Mutating an antibody Fv against a Pseudooceanicola DUF6455 protein

The target was a DUF6455 domain-containing protein from Pseudooceanicola, possibly just one domain of it. The site centred on a loop containing glycines and acidic residues, flanked by helices bearing arginine and lysine side chains.

Target sequence: MRTLGDTNTHVFLLKRMARATGADLSPMEEAAWSAAVTRCRSCACPGLCEAKLETAERTGDGMSEAPGFCENRDLLRSLRP

Starting Fv: VH: EVQLVQSGAEVKKPGASVKVSCKASGYTFTNFAIHWVRQAPGQGLEWMGRINAKNGVTNYAQKFQGRVTMTRDTSISTAYMELSRLRSDDTAVYYCARIPGGYWGQGTLVTVSS VL: QSVLTQPPSVSEAPRQRVTISCSGSSSLMGGDYLHWYQQLPGKAPKLLIYYVSERPAGVSDRFSGSKSGTSASLAISGLQSEDEADYYCAALDESTDVWVFGGGTKLTVL

Co-folded model of the target and the binder:
Amino acid sequence: MRTLGDTNTHVFLLKRMARATGADLSPMEEAAWSAAVTRCRSCACPGLCEAKLETAERTGDGMSEAPGFCENRDLLRSLRP
Amino acid sequence: EVQLVQSGAEVKKPGASVKVSCKASGYTFTNFAIHWVRQAPGQGLEWMGRINAKNGVTNYAQKFQGRVTMTRDTSISTAYMELSRLRSDDTAVYYCARIPGGYWGQGTLVTVSS
Amino acid sequence: QSVLTQPPSVSEAPRQRVTISCSGSSSLMGGDYLHWYQQLPGKAPKLLIYYVSERPAGVSDRFSGSKSGTSASLAISGLQSEDEADYYCAALDESTDVWVFGGGTKLTVL
């Protein structure tokens, strides 16, 4: 990705993905948080991310894990209780 | 760990109702819908419906519209499924589950016999 | 209308590979909301594959999923006797927000 996505947009997408997957972002230090947001801003398919989040939120089904395209998938898995 | 623990087996007569409970633990209950799936003896899995645990909105399979009621009590992290006007072909194991997730209750056998 | 079709049974020898098919309407198969469950005798179902091809943590890489058109497949390589089970596909019908399970496939390992 030549240009990083909007910071506020991707902070919001990351928080929504954490909720949808059951991850708890509260223990993250500032540096880890900044790195996670930057990875999210580099995403090639934020529209697909938004579509999957919409379905998870509309149905209430959530997600088993973040989709395979999500560069924060391993982080989010590690932050589940 | 994530657990879904269901109420015990029930024996009912035709025309009665049954209410099965599903107590969740190990996760934030309101983050994930609770689904109900049944399995008659020797048969496949049959999706009955879901309840959105956050807002209580339900979606039911058309076959069960008018006979099933799904509810939840967020204060005790528990979902309920009530099936009314029971008949013999409602004999099945009833599961609660998170879908698409990998967490299923142990199942509740409901036997309907005259 | 909204039906997922699976073969009723498949069989294969130990250490070999087997595939189980799942087909349905475009409203069921057009999206990525297709999952596979394993049910051992007397047990509750267990998630094997979600979103067509993703494995949950703890599921062996012997299990894989794919989809082409209106058909999805679960593949199991290196068959072991403990793989004998019933296998179900499930999908979200995005037009109605209801889930549908396939009829199930009984796997026998010879």
């Amino acid at each position: 990705m030549r240009t990083l996505g909007d910071t506020n947009t991707h902070v919001f997408l990351l928080k929504r993905m954490a909720r949808a997957t059951g991850a708890d972002l509260s223990p993250m230090e500032e540096a880890a948080w900044s790195a996670a947001v930057t990875r999210c801003r580099s995403c090639a398919c934020p529209g697909l991310c938004e579509a999957k989040l919409e379905t998870a939120e509309r149905t209430g089904d959530g997600m088993s894990e973040a989709p395979g395209f999500c560069e924060n998938r391993d982080l989010l898995r590690s932050l589940r209780p | 760990e994530v657990q879904l623990v269901q109420s015990g087996a029930e024996v009912k007569k035709p025309g009665a109702s049954v209410k099965v409970s599903c107590k969740a633990s190990g996760y934030t209950f309101t983050n994930f819908a609770i689904h109900w799936v049944r399995q008659a003896p020797g048969q496949g899995l049959e999706w009955m419906g879901r309840i959105n645990a956050k807002n209580g909105v339900t979606n039911y399979a058309q076959k069960f519209q008018g006979r099933v009621t799904m509810t939840r009590d967020t204060s005790i992290s528990t979902a309920y499924m009530e099936l009314s006007r029971l008949r013999s072909d409602d004999t099945a194991v009833y599961y609660c589950a998170r879908i698409p997730g990998g967490y299923w209750g142990q199942g509740t056998l409901v036997t309907v016999s005259s | 209308q909204s039906v997922l079709t699976q073969p009723p049974s498949v069989s294969e020898a130990p250490r070999q590979r087997v595939t189980i098919s799942c087909s349905g309407s475009s409203s069921l198969m057009g999206g990525d909301y297709l999952h596979w469950y394993q049910q051992l005798p007397g047990k509750a179902p267990k998630l094997l594959i979600y979103y067509v091809s993703e494995r949950p943590a703890g599921v062996s890489d012997r299990f894989s999923g794919s989809k082409s058109g209106t058909s999805a497949s679960l593949a199991i390589s290196g068959l072991q006797s403990e793989d004998e089970a019933d296998y179900y596909c499930a999908a979200l019908d995005e037009s109605t927000d209801v889930w549908v399970f396939g009829g199930g496939t009984k796997l026998t390992v010879l």

Numbering runs sequentially along each chain. Antibody residues are marked VH or VL, and unmarked residues belong to the target. Nothing was measured: the structures were predicted, and every effect on binding was judged from how a model rated the interface.

Trial 1 made VL A57R, at a CDR-L2 alanine that grazed Glu65. It was predicted to be harmless, with no gain, and was not kept. The arginine packed against Arg77, where like-charge repulsion may have offset the added contact.

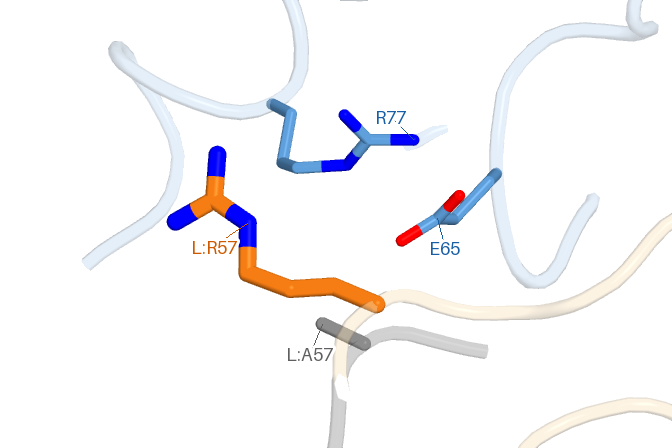
VL A57R beside Glu65 and Arg77, with the old side chain in gray, the new in orange and target residues in blue. The close-ups each come from a single predicted structure, whose polar contacts are dashed; some don't hold up in repeat predictions, and the text doesn't count them.

Trial 2 was VH A33Y. This CDR-H1 alanine lay against Gly60, the two joined by a backbone hydrogen bond. The variant was far less likely to bind, by the model. The Fv adopted another pose, with the tyrosine against Glu29, suggesting that the close approach to Gly60 left no room for a ring.

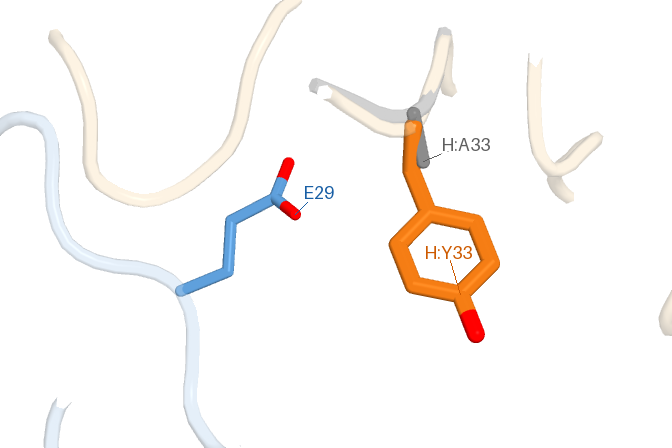
VH A33Y near Glu29, with the old binder laid onto the new pose.

Trial 3 paired VH T30P with VH R50K. The threonine brushed Arg19, while the CDR-H2 arginine packed on Thr59 and formed a salt bridge with Asp61. The pair was predicted to be very harmful, and the model could not place the Fv reliably. Lysine keeps the charge but lacks arginine's hydrogen-bonding geometry, and proline restricts the backbone, so either could have been responsible.

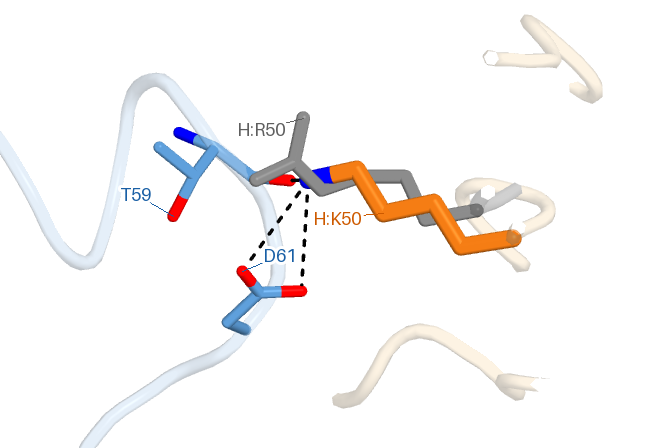
VH R50K with Thr59 and Asp61.

Trial 4 introduced VL L92F in CDR-L3, where the leucine only skimmed Thr55. By the model, binding became much less likely, and no dependable pose emerged. So light a contact does not explain that, though the larger ring may have crowded neighbouring loops.

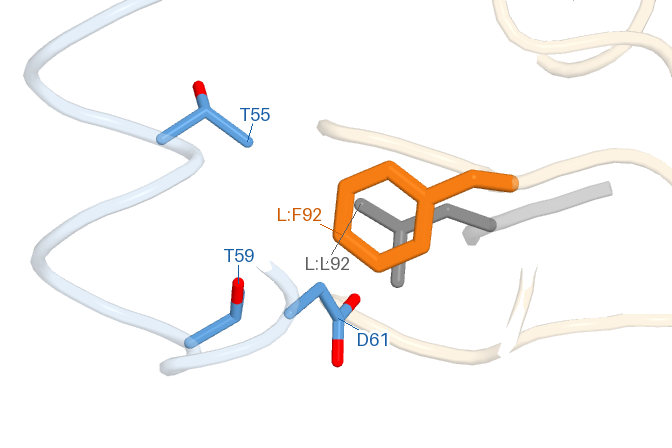
VL L92F with Thr55, Thr59 and Asp61.

Trial 5 combined VH R50H, at the arginine bridging to Asp61, with VL E94D, at a glutamate just touching Thr55. The prediction was strongly harmful, with the pose left uncertain. Histidine is shorter and mostly uncharged, making loss of the salt bridge a plausible cause, although it was not tested alone.

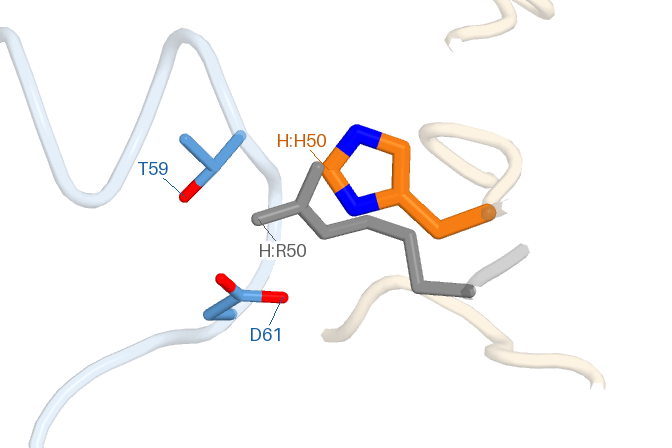
VH R50H with Thr59 and Asp61.

Trial 6 made VH P100D and VL Y50F. The CDR-H3 proline lightly touched Asp61, Gly62 and Ser64. The framework tyrosine packed on Ser64 and Glu65 and hydrogen-bonded to Glu65 and Arg73. Together they were predicted to be harmless but no better, so neither was kept. The aspartate packed on Gly62 and Met63, close to the like charge of Asp61. Phenylalanine retained the packing without the hydrogen bonds, hinting that the ring mattered more than the hydroxyl.

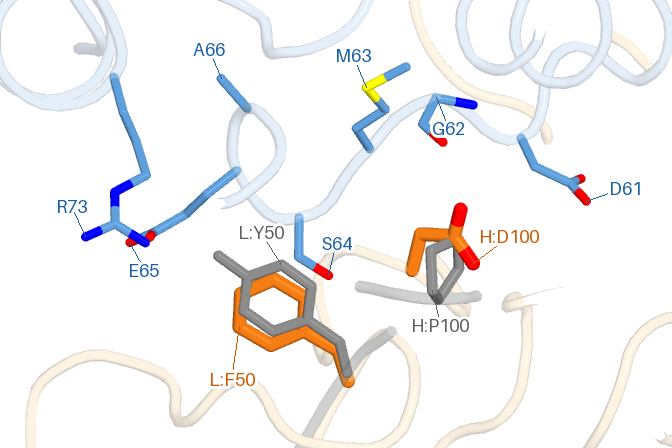
VL Y50F and VH P100D along Asp61 to Ala66, with Arg73.

Trial 7 joined VH R50E to VL Y50R, replacing Asp61's salt-bridge partner and the ring on Ser64 and Glu65. The model rated this variant far less likely to bind and found no convincing placement. A glutamate facing Asp61 should be repelled, but losing the ring may have contributed too.

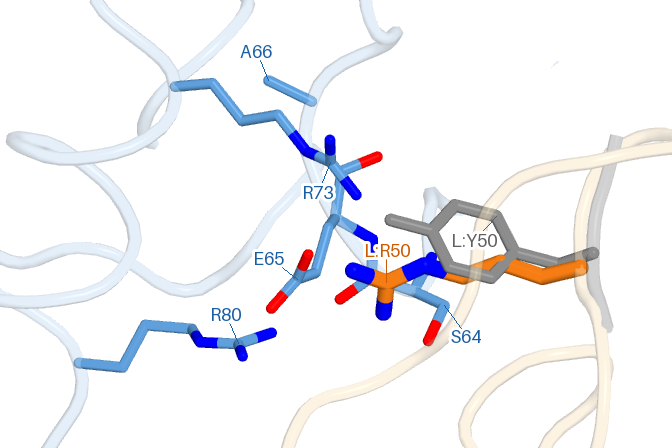
VL Y50R near Ser64, Glu65, Ala66, Arg73 and Arg80, with the variant laid onto the earlier design's pose.

Trial 8 tried VH A33E, at the alanine against Gly60, with VL D97N, at a CDR-L3 aspartate that bridged to Arg58 and packed on Thr59. A very harmful effect was predicted. The Fv moved, and both new residues engaged Arg41, the glutamate by a salt bridge and the asparagine by a hydrogen bond. Crowding at Gly60 and loss of the charge facing Arg58 were both possible causes.

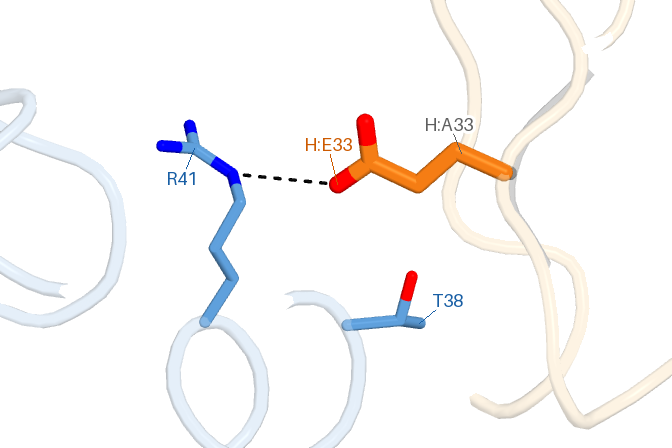
VH A33E with Thr38 and Arg41, the old binder laid onto the new pose.

Trial 9 made VH F32L and VL D32T. The CDR-H1 phenylalanine rested on Ala20, Thr21, Gly22 and Gly62, and the CDR-L1 aspartate paired with Lys52. Predicted binding became far less likely, with no trustworthy pose. Leucine may have covered that surface poorly, and threonine cannot form a salt bridge, but their effects could not be separated.

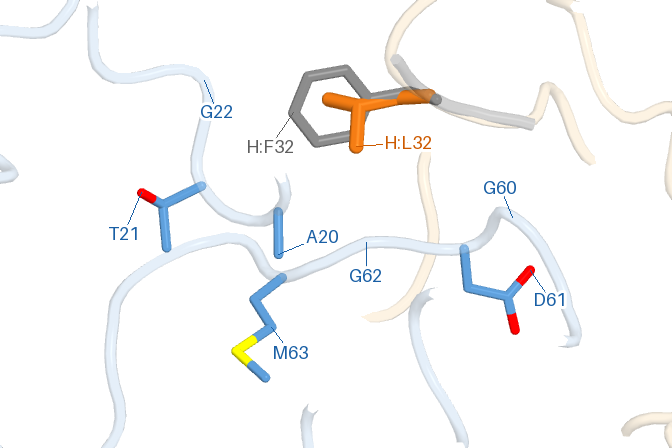
VH F32L with Ala20 to Gly22 and Gly60 to Met63.

Trial 10 put VH P100K, at the proline skirting the Asp61 loop, together with VL E54H. That CDR-L2 glutamate hydrogen-bonded to the Gly68 backbone and bridged to Arg73. The combination was predicted to be severely harmful, and the docking was unresolved. Perhaps the long lysine did not fit, or histidine could not substitute for the carboxylate.

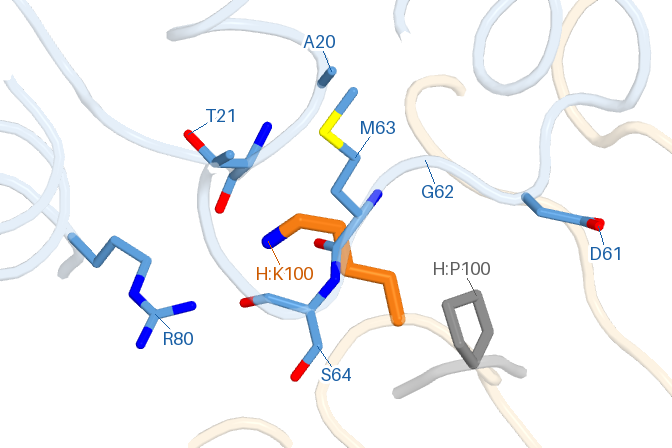
VH P100K near Ala20, Thr21, Asp61 to Ser64 and Arg80, with the variant laid onto the earlier design's pose.

Trial 11 combined VH K54E and VL A57V. The CDR-H2 lysine sat near the like charge of Arg19, and the alanine grazed Glu65. This variant was more likely to bind, by the model, and both mutations entered the current lead. The glutamate formed a salt bridge with Arg19, while the valine only brushed Arg77. Turning repulsion into attraction was the likelier explanation, though neither mutation was isolated.

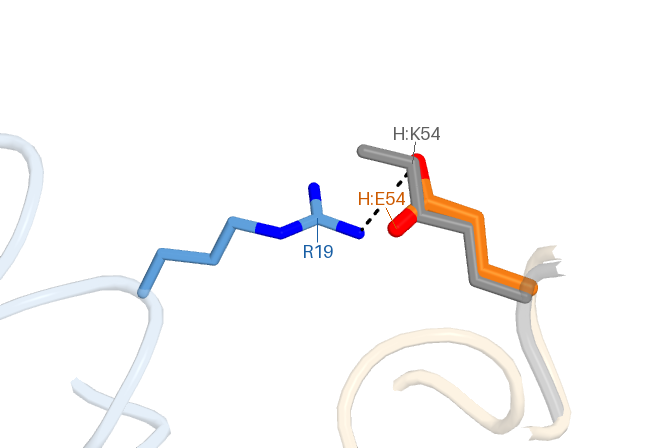
VH K54E with Arg19.

Trial 12 made VL Y50V, at the ring on Ser64 and Glu65, and VL E94D, at a residue now without stable target contact. The pair was predicted to be harmful. Valine scarcely reached Ser64 and the aspartate made no lasting contact, which pointed to lost aromatic packing.

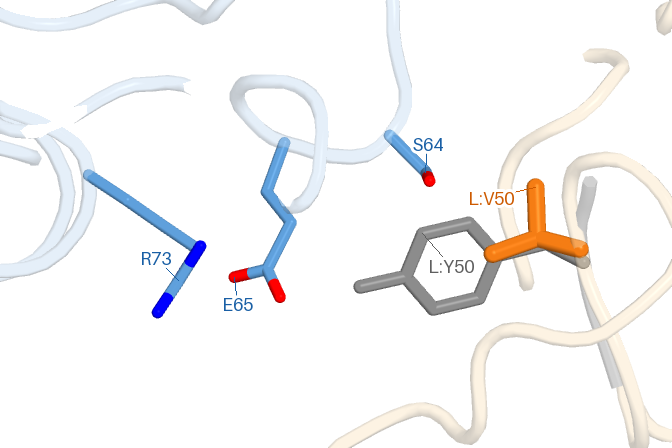
VL Y50V with Ser64, Glu65 and Arg73.

Trial 13 was VH T30V with VH N31Y. The threonine brushed Arg19, and the asparagine hydrogen-bonded to it. The model called the pair harmless without favoring it, so the current lead stood. Valine remained a glancing contact, tyrosine packed on Arg19, and VL Asp32 lost its bridge to Lys52. The new packing may have balanced the lost polar contacts.

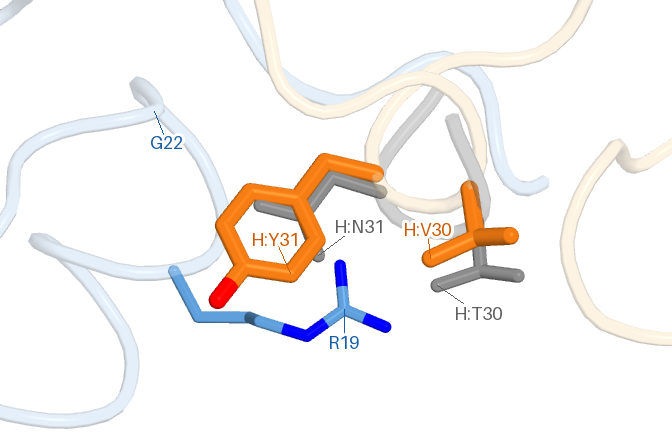
VH N31Y and VH T30V with Arg19 and Gly22.

Trial 14 made VL E54D, shortening the glutamate that reached the Gly68 backbone and Arg73. It was predicted to be helpful and joined the current lead. Aspartate kept the Gly68 bond but not the Arg73 salt bridge. VL Tyr50 traded its Arg73 hydrogen bond for one to the Ala66 backbone, VL Tyr51 packed on Lys52 and Met63, and VL Asp32 lost its bridge to Lys52. The shorter side chain probably let CDR-L2 settle closer to the target loop.

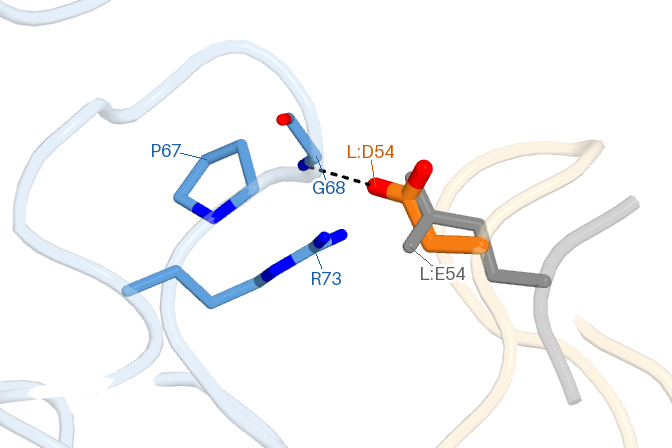
VL E54D with Pro67, Gly68 and Arg73.

Trial 15 paired VH I99L, at a CDR-H3 residue grazing Asp61, with VL D97E, at the aspartate contacting Arg58 and Thr59. By the model, the variant was much less likely to bind. Yet the leucine made a backbone hydrogen bond with Gly62, the glutamate kept the Arg58 bridge, and the bonds from VL Asp32 to Lys52 and VL Tyr50 to Arg73 returned. The contacts did not explain the drop.

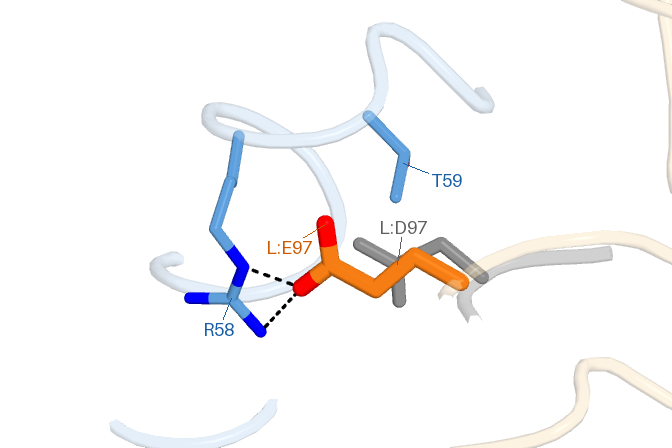
VL D97E with Arg58 and Thr59.

Trial 16 introduced VH F32N, at the ring lying on Ala20, Gly22 and Gly62. The prediction was harmful. Asparagine hydrogen-bonded to the Asp61 backbone, and VL Tyr50 and VL Arg55 gained bonds to Arg73, but the ring's packing vanished, as did that of VH Asn31 on Arg19. Polar contacts apparently could not replace a flat hydrophobic face.

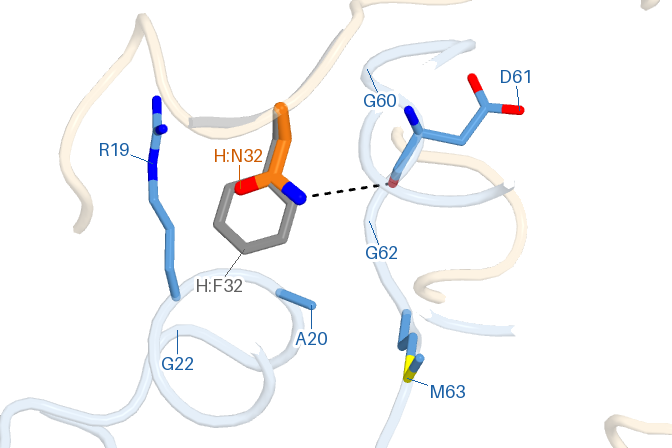
VH F32N with Arg19, Ala20, Gly22 and Gly60 to Met63.

Trial 17 made VH F32Y, adding a hydroxyl to that same ring. Binding was less likely, by the model. Tyrosine packed on Ala20 and Gly62 and hydrogen-bonded to the backbone of Arg19, Ala20 and Gly22. VL Arg55 gained a backbone bond to Arg73, while VL Tyr50 lost its packing on Ser64. Accommodating the hydroxyl may have nudged the Fv out of its preferred fit.

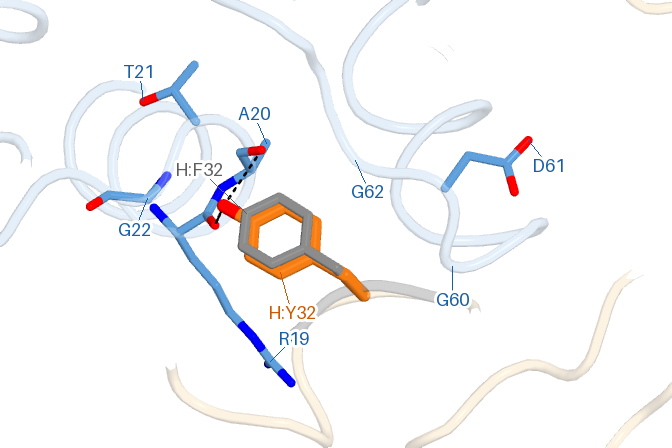
VH F32Y with Arg19 to Gly22 and Gly60 to Gly62.

Trial 18 combined VL Y33D and VL V57A. The CDR-L1 tyrosine packed on and hydrogen-bonded to Thr55, while the valine now packed on Arg77 and made a backbone bond to Glu65. The pair was predicted to be helpful and became the current lead. Alanine kept both contacts, aspartate only skimmed Thr55, and the VL Asp32 bridge to Lys52 returned. Extra negative charge near that basic helix may have helped, but neither mutation was tested alone.

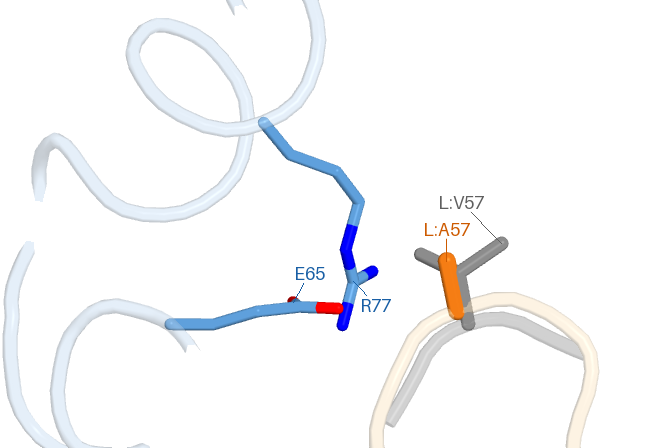
VL V57A with Glu65 and Arg77.

That design was the best overall, carrying VH K54E, VL Y33D and VL E54D, with VL Ala57 restored. The model was confident in its interface and rated it far more likely to bind than the start.

Final Fv: VH: EVQLVQSGAEVKKPGASVKVSCKASGYTFTNFAIHWVRQAPGQGLEWMGRINAENGVTNYAQKFQGRVTMTRDTSISTAYMELSRLRSDDTAVYYCARIPGGYWGQGTLVTVSS VL: QSVLTQPPSVSEAPRQRVTISCSGSSSLMGGDDLHWYQQLPGKAPKLLIYYVSDRPAGVSDRFSGSKSGTSASLAISGLQSEDEADYYCAALDESTDVWVFGGGTKLTVL

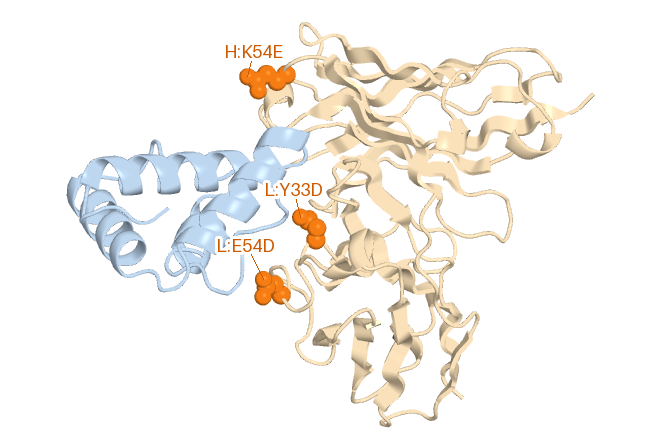
The whole final complex, with the target pale blue, the binder pale orange and side chains that differ from the start as orange spheres.

The predictions favored a close fit around the target's Gly60 to Gly68 loop. That meant a small residue at VH 33 against Gly60, phenylalanine at VH 32 over Ala20 and the nearby glycines, and an aromatic ring at VL 50 on Ser64 and Glu65. Asp61 was held by VH Arg50, VH His35 and VL Trp99, and every variant replacing that arginine fared badly, though always alongside another mutation.

Around that core, the model favored acids facing the basic helices: VH Glu54 at Arg19, VL Asp97 at Arg58 and VL Asp32 at Lys52, although that last bridge came and went. At VL 54, aspartate reaching the Gly68 backbone was preferred to glutamate. The predictions argued against bulk at VH 33 or VL 92, polar replacements at VH 32, and trusting a mutation merely because it added hydrogen bonds or salt bridges.